# Mutating a minibinder against a DUF5067 protein

The surface this binder covers, on the DUF5067 domain-containing protein of Ligilactobacillus aviarius, is a patch of valine, methionine and phenylalanine side chains, flanked by charged residues and a loop with exposed backbone. A 65-residue minibinder meets it with its first helix, a loop and two strands.

Target sequence: MKKSLIVSAGVLVGLTFGGYVGNTVVNQSIEARTTQKSTTRKITAKVGKKSMALTVNPKNIRVQKMTEPDGKEVQVLLIKGTFKNTGKGTDTPAVSFGAKQETGKGVWSHIATYVPYANQLTAEDENLNKRLNDELEPNASVDALLIYKLEGNGKFKIKSMFDGKGALTINVDKLIKNEQPQSSQSH

Starting binder sequence: MTKIKRSVLELAEEYVKTGDYVAIIKPAKEPVPLGRVKALQLDEDTSIFIVDGYEITIRKKTEND

Predicted structure:
């Protein structure tokens, strides 16, 4: 073991994936209430006796601009999910899942979790983010906040770092459109 | 420097016990605040975690390992 492959960002290739961008604030009260349970997503990461399940309601996924200490603005994806230790022995949510984003047609860049700087998060979100580093006994669950720095508007995928089941695919372009018109700002 | 938590060491051990992976643990060069974790799936075969002052690399064996 002589070479360490310490972080290698993928190629950033700006390519539009013209996903449907609907103005969806209308009728949110009806559509959201009647069907959202069926849209909850679950992925599981397994290795040996360890197993971690992540459950995410799409309503708990958002984008947000953040300012870094040097004044640079970045766009982050925030995912509040429920992590359950479904394996044997203690386990930690933060080490179970990896992410990538489509940054060109057929080109995927691997995305590290974003470590927030001081004062970038509300106290509530900061606590949720820190829970990613909790130790969970078997069958214990915790709500926690994953944060990723976006490298564009392409599709975003979270999956097991282990051999596990499923992937959570997120349409970033739709999230940005929904935040831009009415809720967030920065225009 | 802090001690690496047992659950992370046990995770690395579970990977190694499959016979398909190697685990490399070394002091972290990148600062990550205590209580936080940076995690990266570098590619389909390699994951890197920075936690508790350590960098942990889990890499799938190749035919040359």
């Amino acid at each position: 073991m002589k070479k360490s492959l310490i972080v290698s960002a993928g190629v950033l290739v700006g390519l539009t994936f013209g996903g449907y961008v609907g103005n969806t604030v209308v009728n949110q009260s009806i559509e959201a209430r009647t069907t959202q349970k069926s849209t909850t997503r679950k992925i599981t990461a397994k290795v040996g006796k360890k197993s971690m399940a992540l459950t995410v309601n799409p309503k708990n996924i958002r984008v947000q601009k953040m300012t870094e200490p040097d004044g640079k603005e970045v766009q982050v994806l925030l995912i509040k999910g429920t992590f359950k230790n479904t394996g044997k022995g203690t386990d930690t949510p933060a080490v179970s899942f990896g992410a990538k984003q489509e940054t060109g047609k057929g080109v995927w860049s691997h995305i590290a979790t974003y470590v927030p700087y001081a004062n970038q998060l509300t106290a509530e979100d900061e606590n949720l983010n820190k829970r990613l580093n909790d130790e969970l006994e078997p069958n214990a669950s915790v709500d926690a906040l994953l944060i990723y720095k976006l490298e564009g508007n392409g599709k975003f995928k979270i999956k097991s770092m282990f051999d596990g089941k499923g992937a959570l695919t997120i349409n970033v372009d739709k999230l940005i459109k929904n935040e831009q018109p009415q809720s967030s700002q920065s225009h | 420097m802090t001690k690496i938590k047992r659950s992370v060491l046990e995770l690395a051990e579970e990977y190694v016990k499959t016979g398909d992976y190697v685990a490399i643990i070394k002091p972290a060069k990148e600062p990550v605040p205590l209580g936080r974790v940076k995690a990266l799936q570098l590619d389909e075969d390699t994951s890197i975690f920075i936690v508790d002052g350590y960098e942990i690399t889990i890499r799938k064996k190749t035919e040359n390992d």

All structures and outcomes described here are computed predictions, and none comes from an experiment. Each round makes one or two mutations in the running best, initially the starting binder, and is judged against it. Only improvements are carried forward.

1. Thr18 to Ile, in the binder's first helix, is predicted to be severely damaging. The threonine only grazes the target's Val47, and the mutant cannot be placed on the target with confidence. So slight a contact does not explain so large an effect.

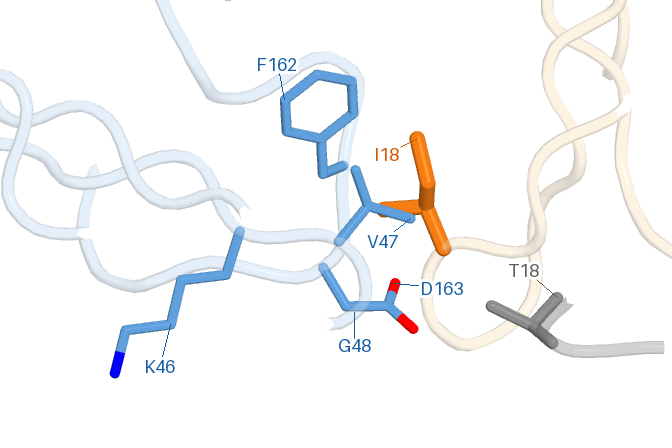
Thr18 to Ile, overlaid on the earlier pose, with the old side chain gray, the new one orange and target residues including Val47 and Phe162 blue. Each close-up shows one of several predicted models, with close polar atoms joined by dashes; only those that persist from model to model count as bonds in the text.

2. Ser7 to Pro in the first helix, with Phe49 to Leu in the third strand, is computed to be unfavorable. Proline loses the serine's hydrogen bond to target Thr92, while leucine still reaches target Val95 but no longer Met161. The binder shifts. A strained helix or thinner hydrophobic cover could be responsible, but the two cannot be separated.

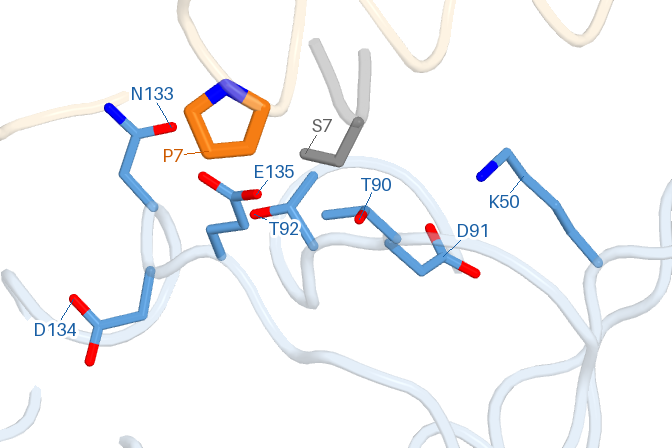
Ser7 to Pro, near target Asp91, Thr92 and Glu135.

3. Pairing Lys5 to Phe in the first helix with Lys38 to Leu in the second strand is predicted to be damaging. Binder Lys5 hydrogen-bonds to target Asn133 and rests against target Glu135, whereas phenylalanine finds no lasting partner. The leucine keeps target Ala112 but loses Val115, and the binder moves. Either mutation could carry the cost.

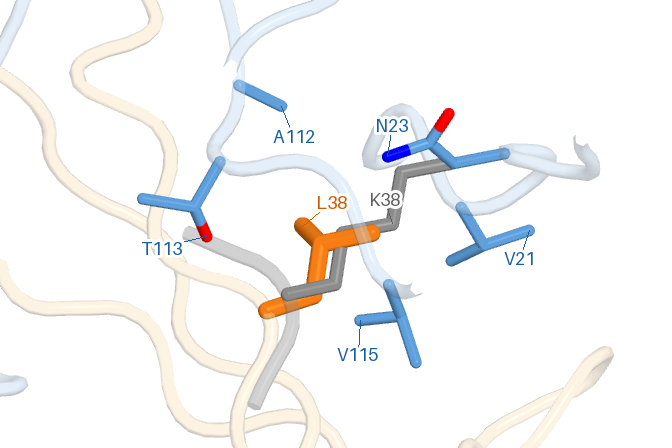
Lys38 to Leu by target Ala112, Thr113 and Val115, with the old binder overlaid on the new pose.

4. Arg36 to Lys, in the loop before the second strand, is predicted to be tolerated, with little overall change. Lysine preserves the salt bridge to target Glu126, the hydrogen bond to Asn129 and the contact with Val115. It gives up target Pro116 and the like-charged Lys130, so lost packing and eased repulsion may cancel. The running best keeps arginine.

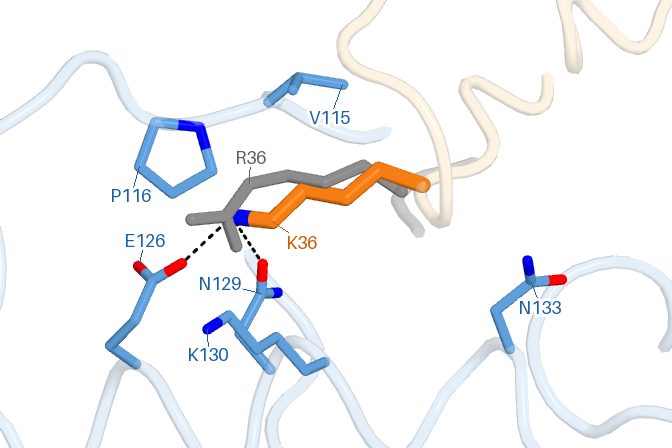
Arg36 to Lys, among target Val115, Glu126, Asn129 and Lys130.

5. On its own, Lys38 to Asn is computed to be unfavorable. The long lysine lies across target Ala112 and Val115, and the shorter asparagine trades that for a hydrogen bond to target Thr113. The leucine in round 3 also misses Val115, which suggests that reach matters at this strand position.

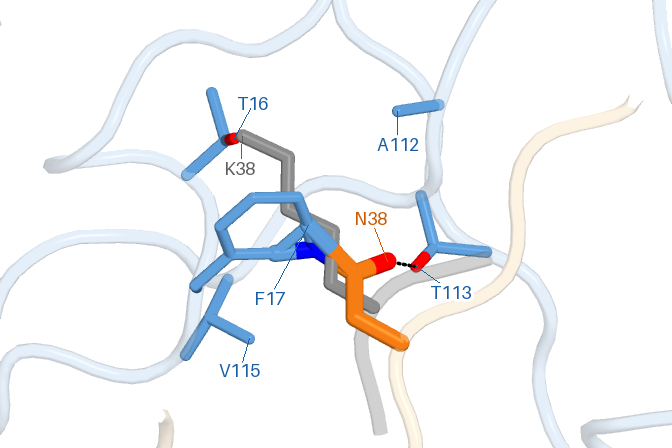
Lys38 to Asn, beside target Ala112, Thr113 and Val115.

6. Arg36 to Gln is computed to be neutral and is not kept. Glutamine drops the arginine's contacts, including the salt bridge to target Glu126, and settles against target Asn133. Meanwhile, binder Lys5 gains a salt bridge to target Glu135. The loop apparently can do without this positive charge, perhaps because other contacts compensate.

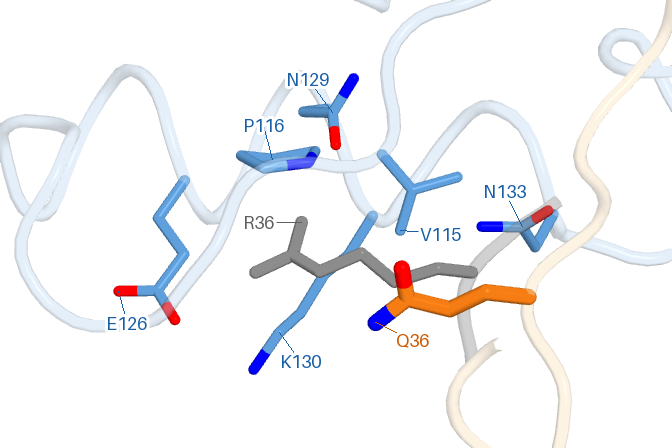
Arg36 to Gln, with target Glu126, Lys130 and Asn133.

7. Leu42 to Lys, in the second strand, is predicted to be advantageous and joins the running best. Both side chains merely brush target His110, so direct contact does not account for the gain. The neighboring binder Gln41 picks up a hydrogen bond to target Lys159, which points to a possible indirect effect.

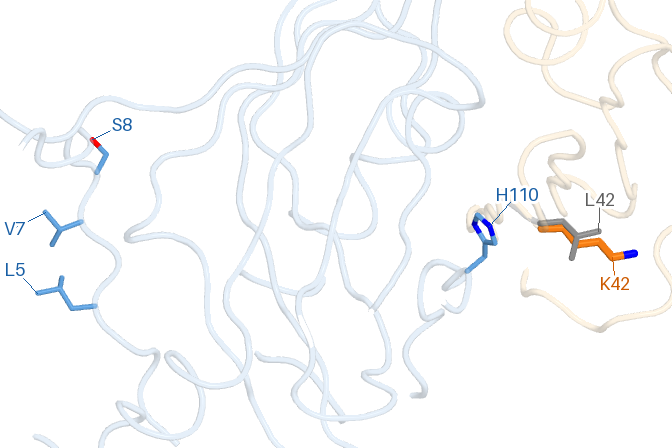
Leu42 to Lys, near target Val7, Ser8 and His110.

8. Leu40 to Gln, together with the reversal Lys42 to Leu, is predicted to be tolerated without improving the design. Glutamine stays against target Ile111 and Ala112 and adds a hydrogen bond to the backbone of His110, which binder position 42 still only skims. The glutamine may offset the loss of the lysine, though it is not tested alone. The running best retains Leu40 and Lys42.

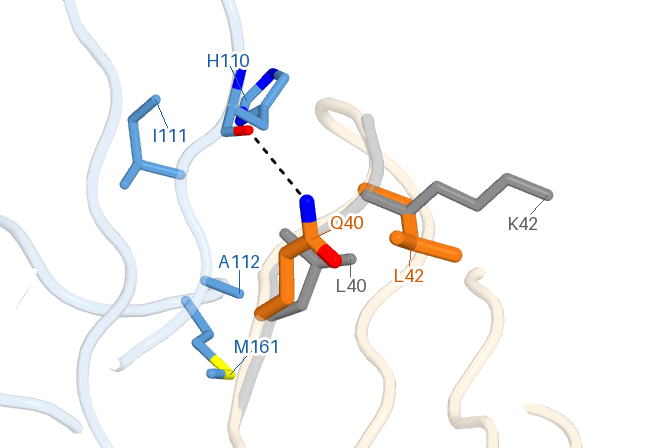
Leu40 to Gln and Lys42 to Leu, along target His110, Ile111 and Ala112.

9. The combination of Thr18 to Ser in the first helix and Ser47 to Pro in the third strand is computed to be favorable, and both are carried forward. Binder position 18 remains marginal, now grazing target Phe17 instead of Val47. Proline rests on target Met161, where the old serine met Phe162. Its nonpolar ring plausibly suits the methionine, but neither mutation can claim the gain alone.

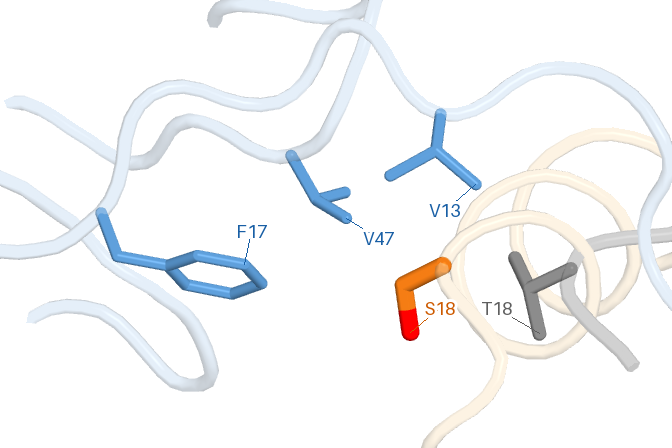
Thr18 to Ser, with target Val13, Phe17 and Val47.

10. Glu44 to Gly, in the loop after the second strand, is predicted to be damaging. The glutamate forms salt bridges with target Lys100 and Lys159 and leans on His110, and glycine keeps none of this. The binder shifts, and its Asp45 pairs with target Lys100, apparently an incomplete substitute at this basic patch.

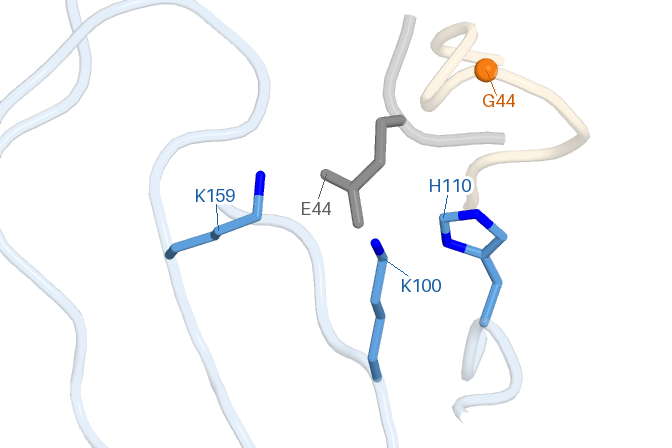
Glu44 to Gly, by target Lys100, His110 and Lys159.

11. Leu11 to Glu and Lys17 to Phe, both in the first helix, are together computed to be strongly unfavorable. The leucine nestles against target Lys50, Val95 and Phe162. In a shifted pose, glutamate forms a salt bridge with target Lys50 but leaves the hydrophobic partners and approaches the like-charged Asp91. Phenylalanine loses the lysine's faint touch on target Val13. Putting charge into a greasy site seems the likelier cause, though it is not isolated.

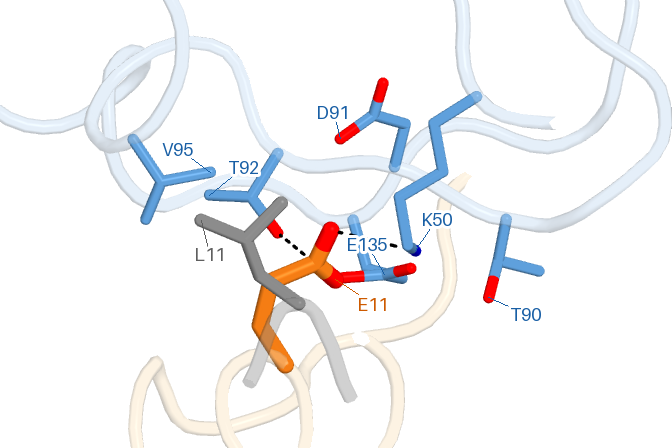
Leu11 to Glu among target Lys50, Asp91 and Val95, with the old binder overlaid on the new pose.

12. In the third strand, Thr46 to Ile is predicted to be highly damaging. Neither residue makes stable contact with the target, yet the binder moves, and its Glu14 loses a hydrogen bond to the backbone of target Lys49. Local contacts offer no explanation, and the cause may lie in the binder's own fold.

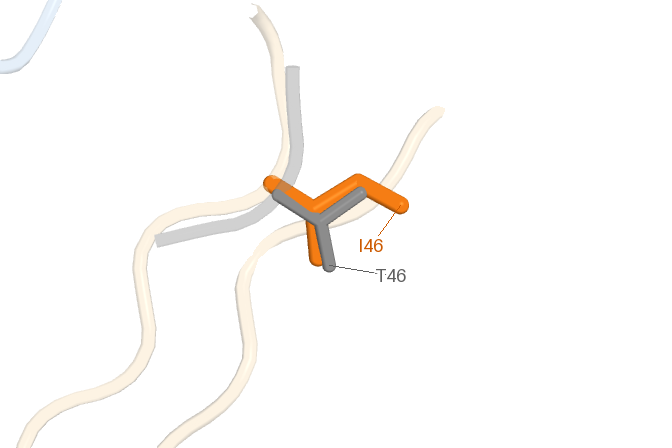
Thr46 to Ile, with no target residue near enough to show.

13. Lys17 to Met in the first helix plus Val37 to Tyr, just before the second strand, is computed to be very unfavorable. Methionine loses the light contact with target Val13. Tyrosine spreads from target Ala94 onto Val95 and Asn133, but the valine's backbone hydrogen bond to Asn133 disappears, as do links from binder Lys5 and Ser7 to target Glu135. The ring may be too bulky, although the methionine could also contribute.

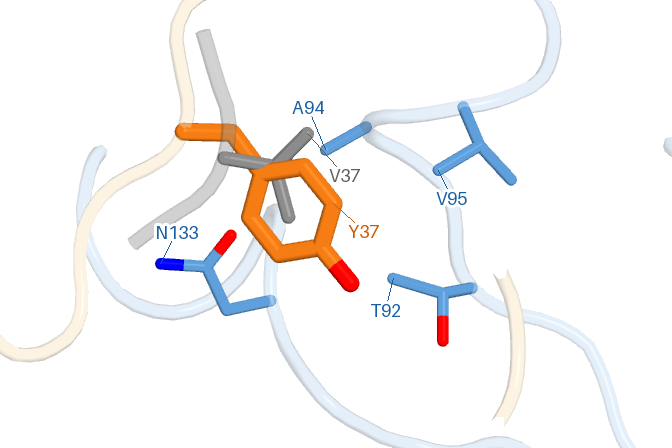
Val37 to Tyr, against target Ala94, Val95 and Asn133.

14. Ile25 to Leu in the first strand, with Ala39 to Leu in the second, is predicted to be damaging. Backbone hydrogen bonds survive, to target Leu5 and Thr113 respectively, and binder Leu39 adds contact with target Val95 and Met161. Elsewhere, binder Val16 and Val22 part from target Ser8. These changes do not clearly explain the decline.

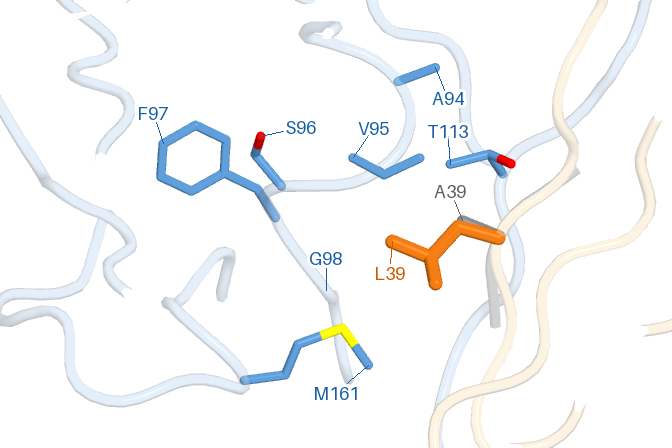
Ala39 to Leu, with target Val95, Thr113 and Met161.

15. Gln41 to Trp, in the second strand, is computed to be strongly unfavorable. Tryptophan keeps touching target His110 and Met161 and extends to Gly98, Ala99 and Lys159, but it forfeits the glutamine's hydrogen bond to His110. A slim polar side chain seems to fit here better than a large ring that covers more surface.

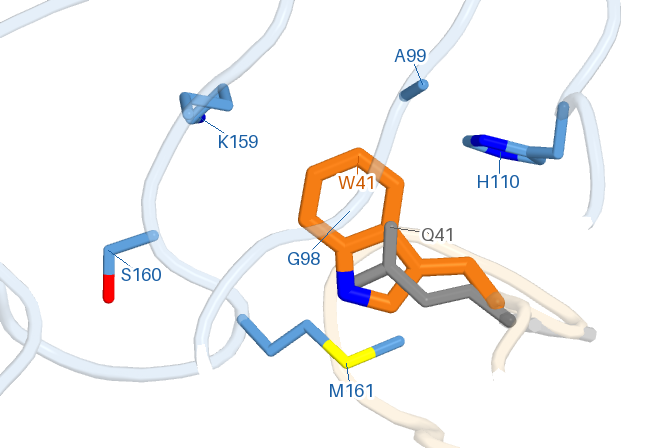
Gln41 to Trp, among target Gly98, His110, Lys159 and Met161.

16. Ser7 to Val is predicted to be advantageous and enters the running best. The serine sits by target Asp91 and Thr92 and hydrogen-bonds to Glu135, while valine lies against Glu135 and the hydrophobic Val95. As the binder resettles, its Arg6 forms a salt bridge with target Glu135 and its Tyr15 hydrogen-bonds to the backbone of target Gly48. Reaching Val95, which the proline in round 2 does not do, may help seat the helix.

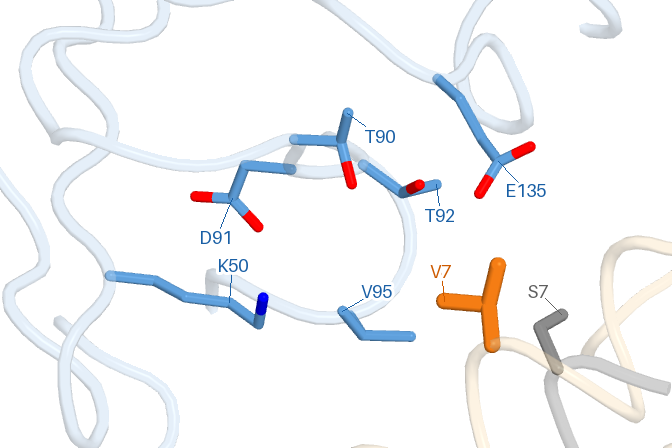
Ser7 to Val, near target Thr92, Val95 and Glu135.

17. Ile4 to Leu, early in the first helix, is computed to be unfavorable. Leucine keeps target Asn133 and adds Thr92, but the pose changes: binder Val7 leaves target Val95, and binder Tyr15 loses its hydrogen bond to target Gly48. Simply moving a side-chain branch appears to undo part of the previous round's arrangement.

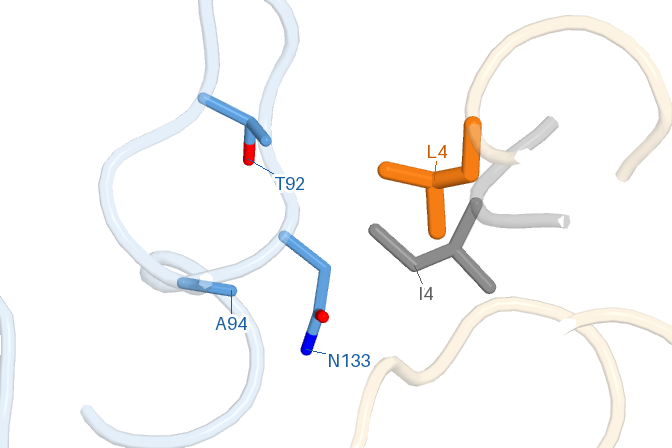
Ile4 to Leu, beside target Thr92, Ala94 and Asn133.

The best design overall comes from round 16 and carries Ser7 to Val, Thr18 to Ser, Leu42 to Lys and Ser47 to Pro. It is computed to be far more favorable than the start, and its interface is predicted with confidence.

Final binder sequence: MTKIKRVVLELAEEYVKSGDYVAIIKPAKEPVPLGRVKALQKDEDTPIFIVDGYEITIRKKTEND

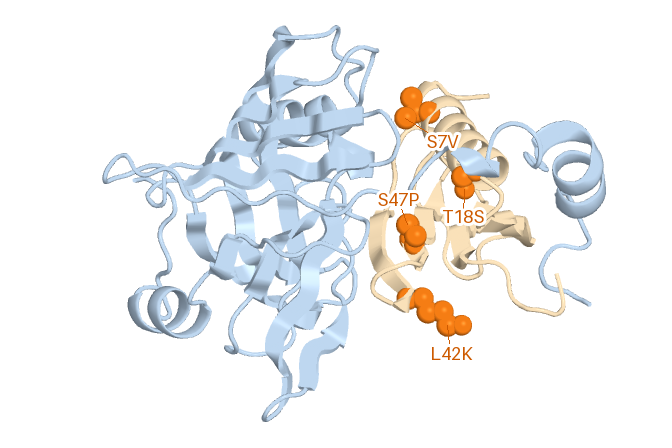
The whole final complex, with the target pale blue, the binder pale orange and side chains that differ from the start as orange spheres.

On this target, the predictions favor nonpolar cover for Val47, Val95, Met161 and Phe162. The binder supplies it with Val7, Leu11 and Tyr15 from the first helix, and Pro47, Phe49 and Ile58 from the strands. The clearest evidence is for a compact hydrophobic residue at position 7, since positions 11, 47 and 49 change only in paired mutations.

Around that patch, they favor well-placed polar contacts. Binder Ala39 pairs its backbone with target Thr113, the slender Gln41 hydrogen-bonds to target His110, and the acidic Glu44 meets target Lys100 and Lys159. Lysine is preferred at binder position 38, probably for its length, and at 42 for less evident reasons. Binder position 36 is more permissive, accepting arginine, lysine or glutamine.

The predictions argue against tryptophan at binder position 41, glycine at 44, asparagine at 38 and leucine at 4. Paired mutations also cast doubt on an acid at 11, proline at 7 and extra bulk at 37 or 39. Touching more of the target is no guarantee of improvement, and touching little does not make a position free to change: isoleucine is strongly disfavored at binder positions 18 and 46, where the original threonines make little or no contact.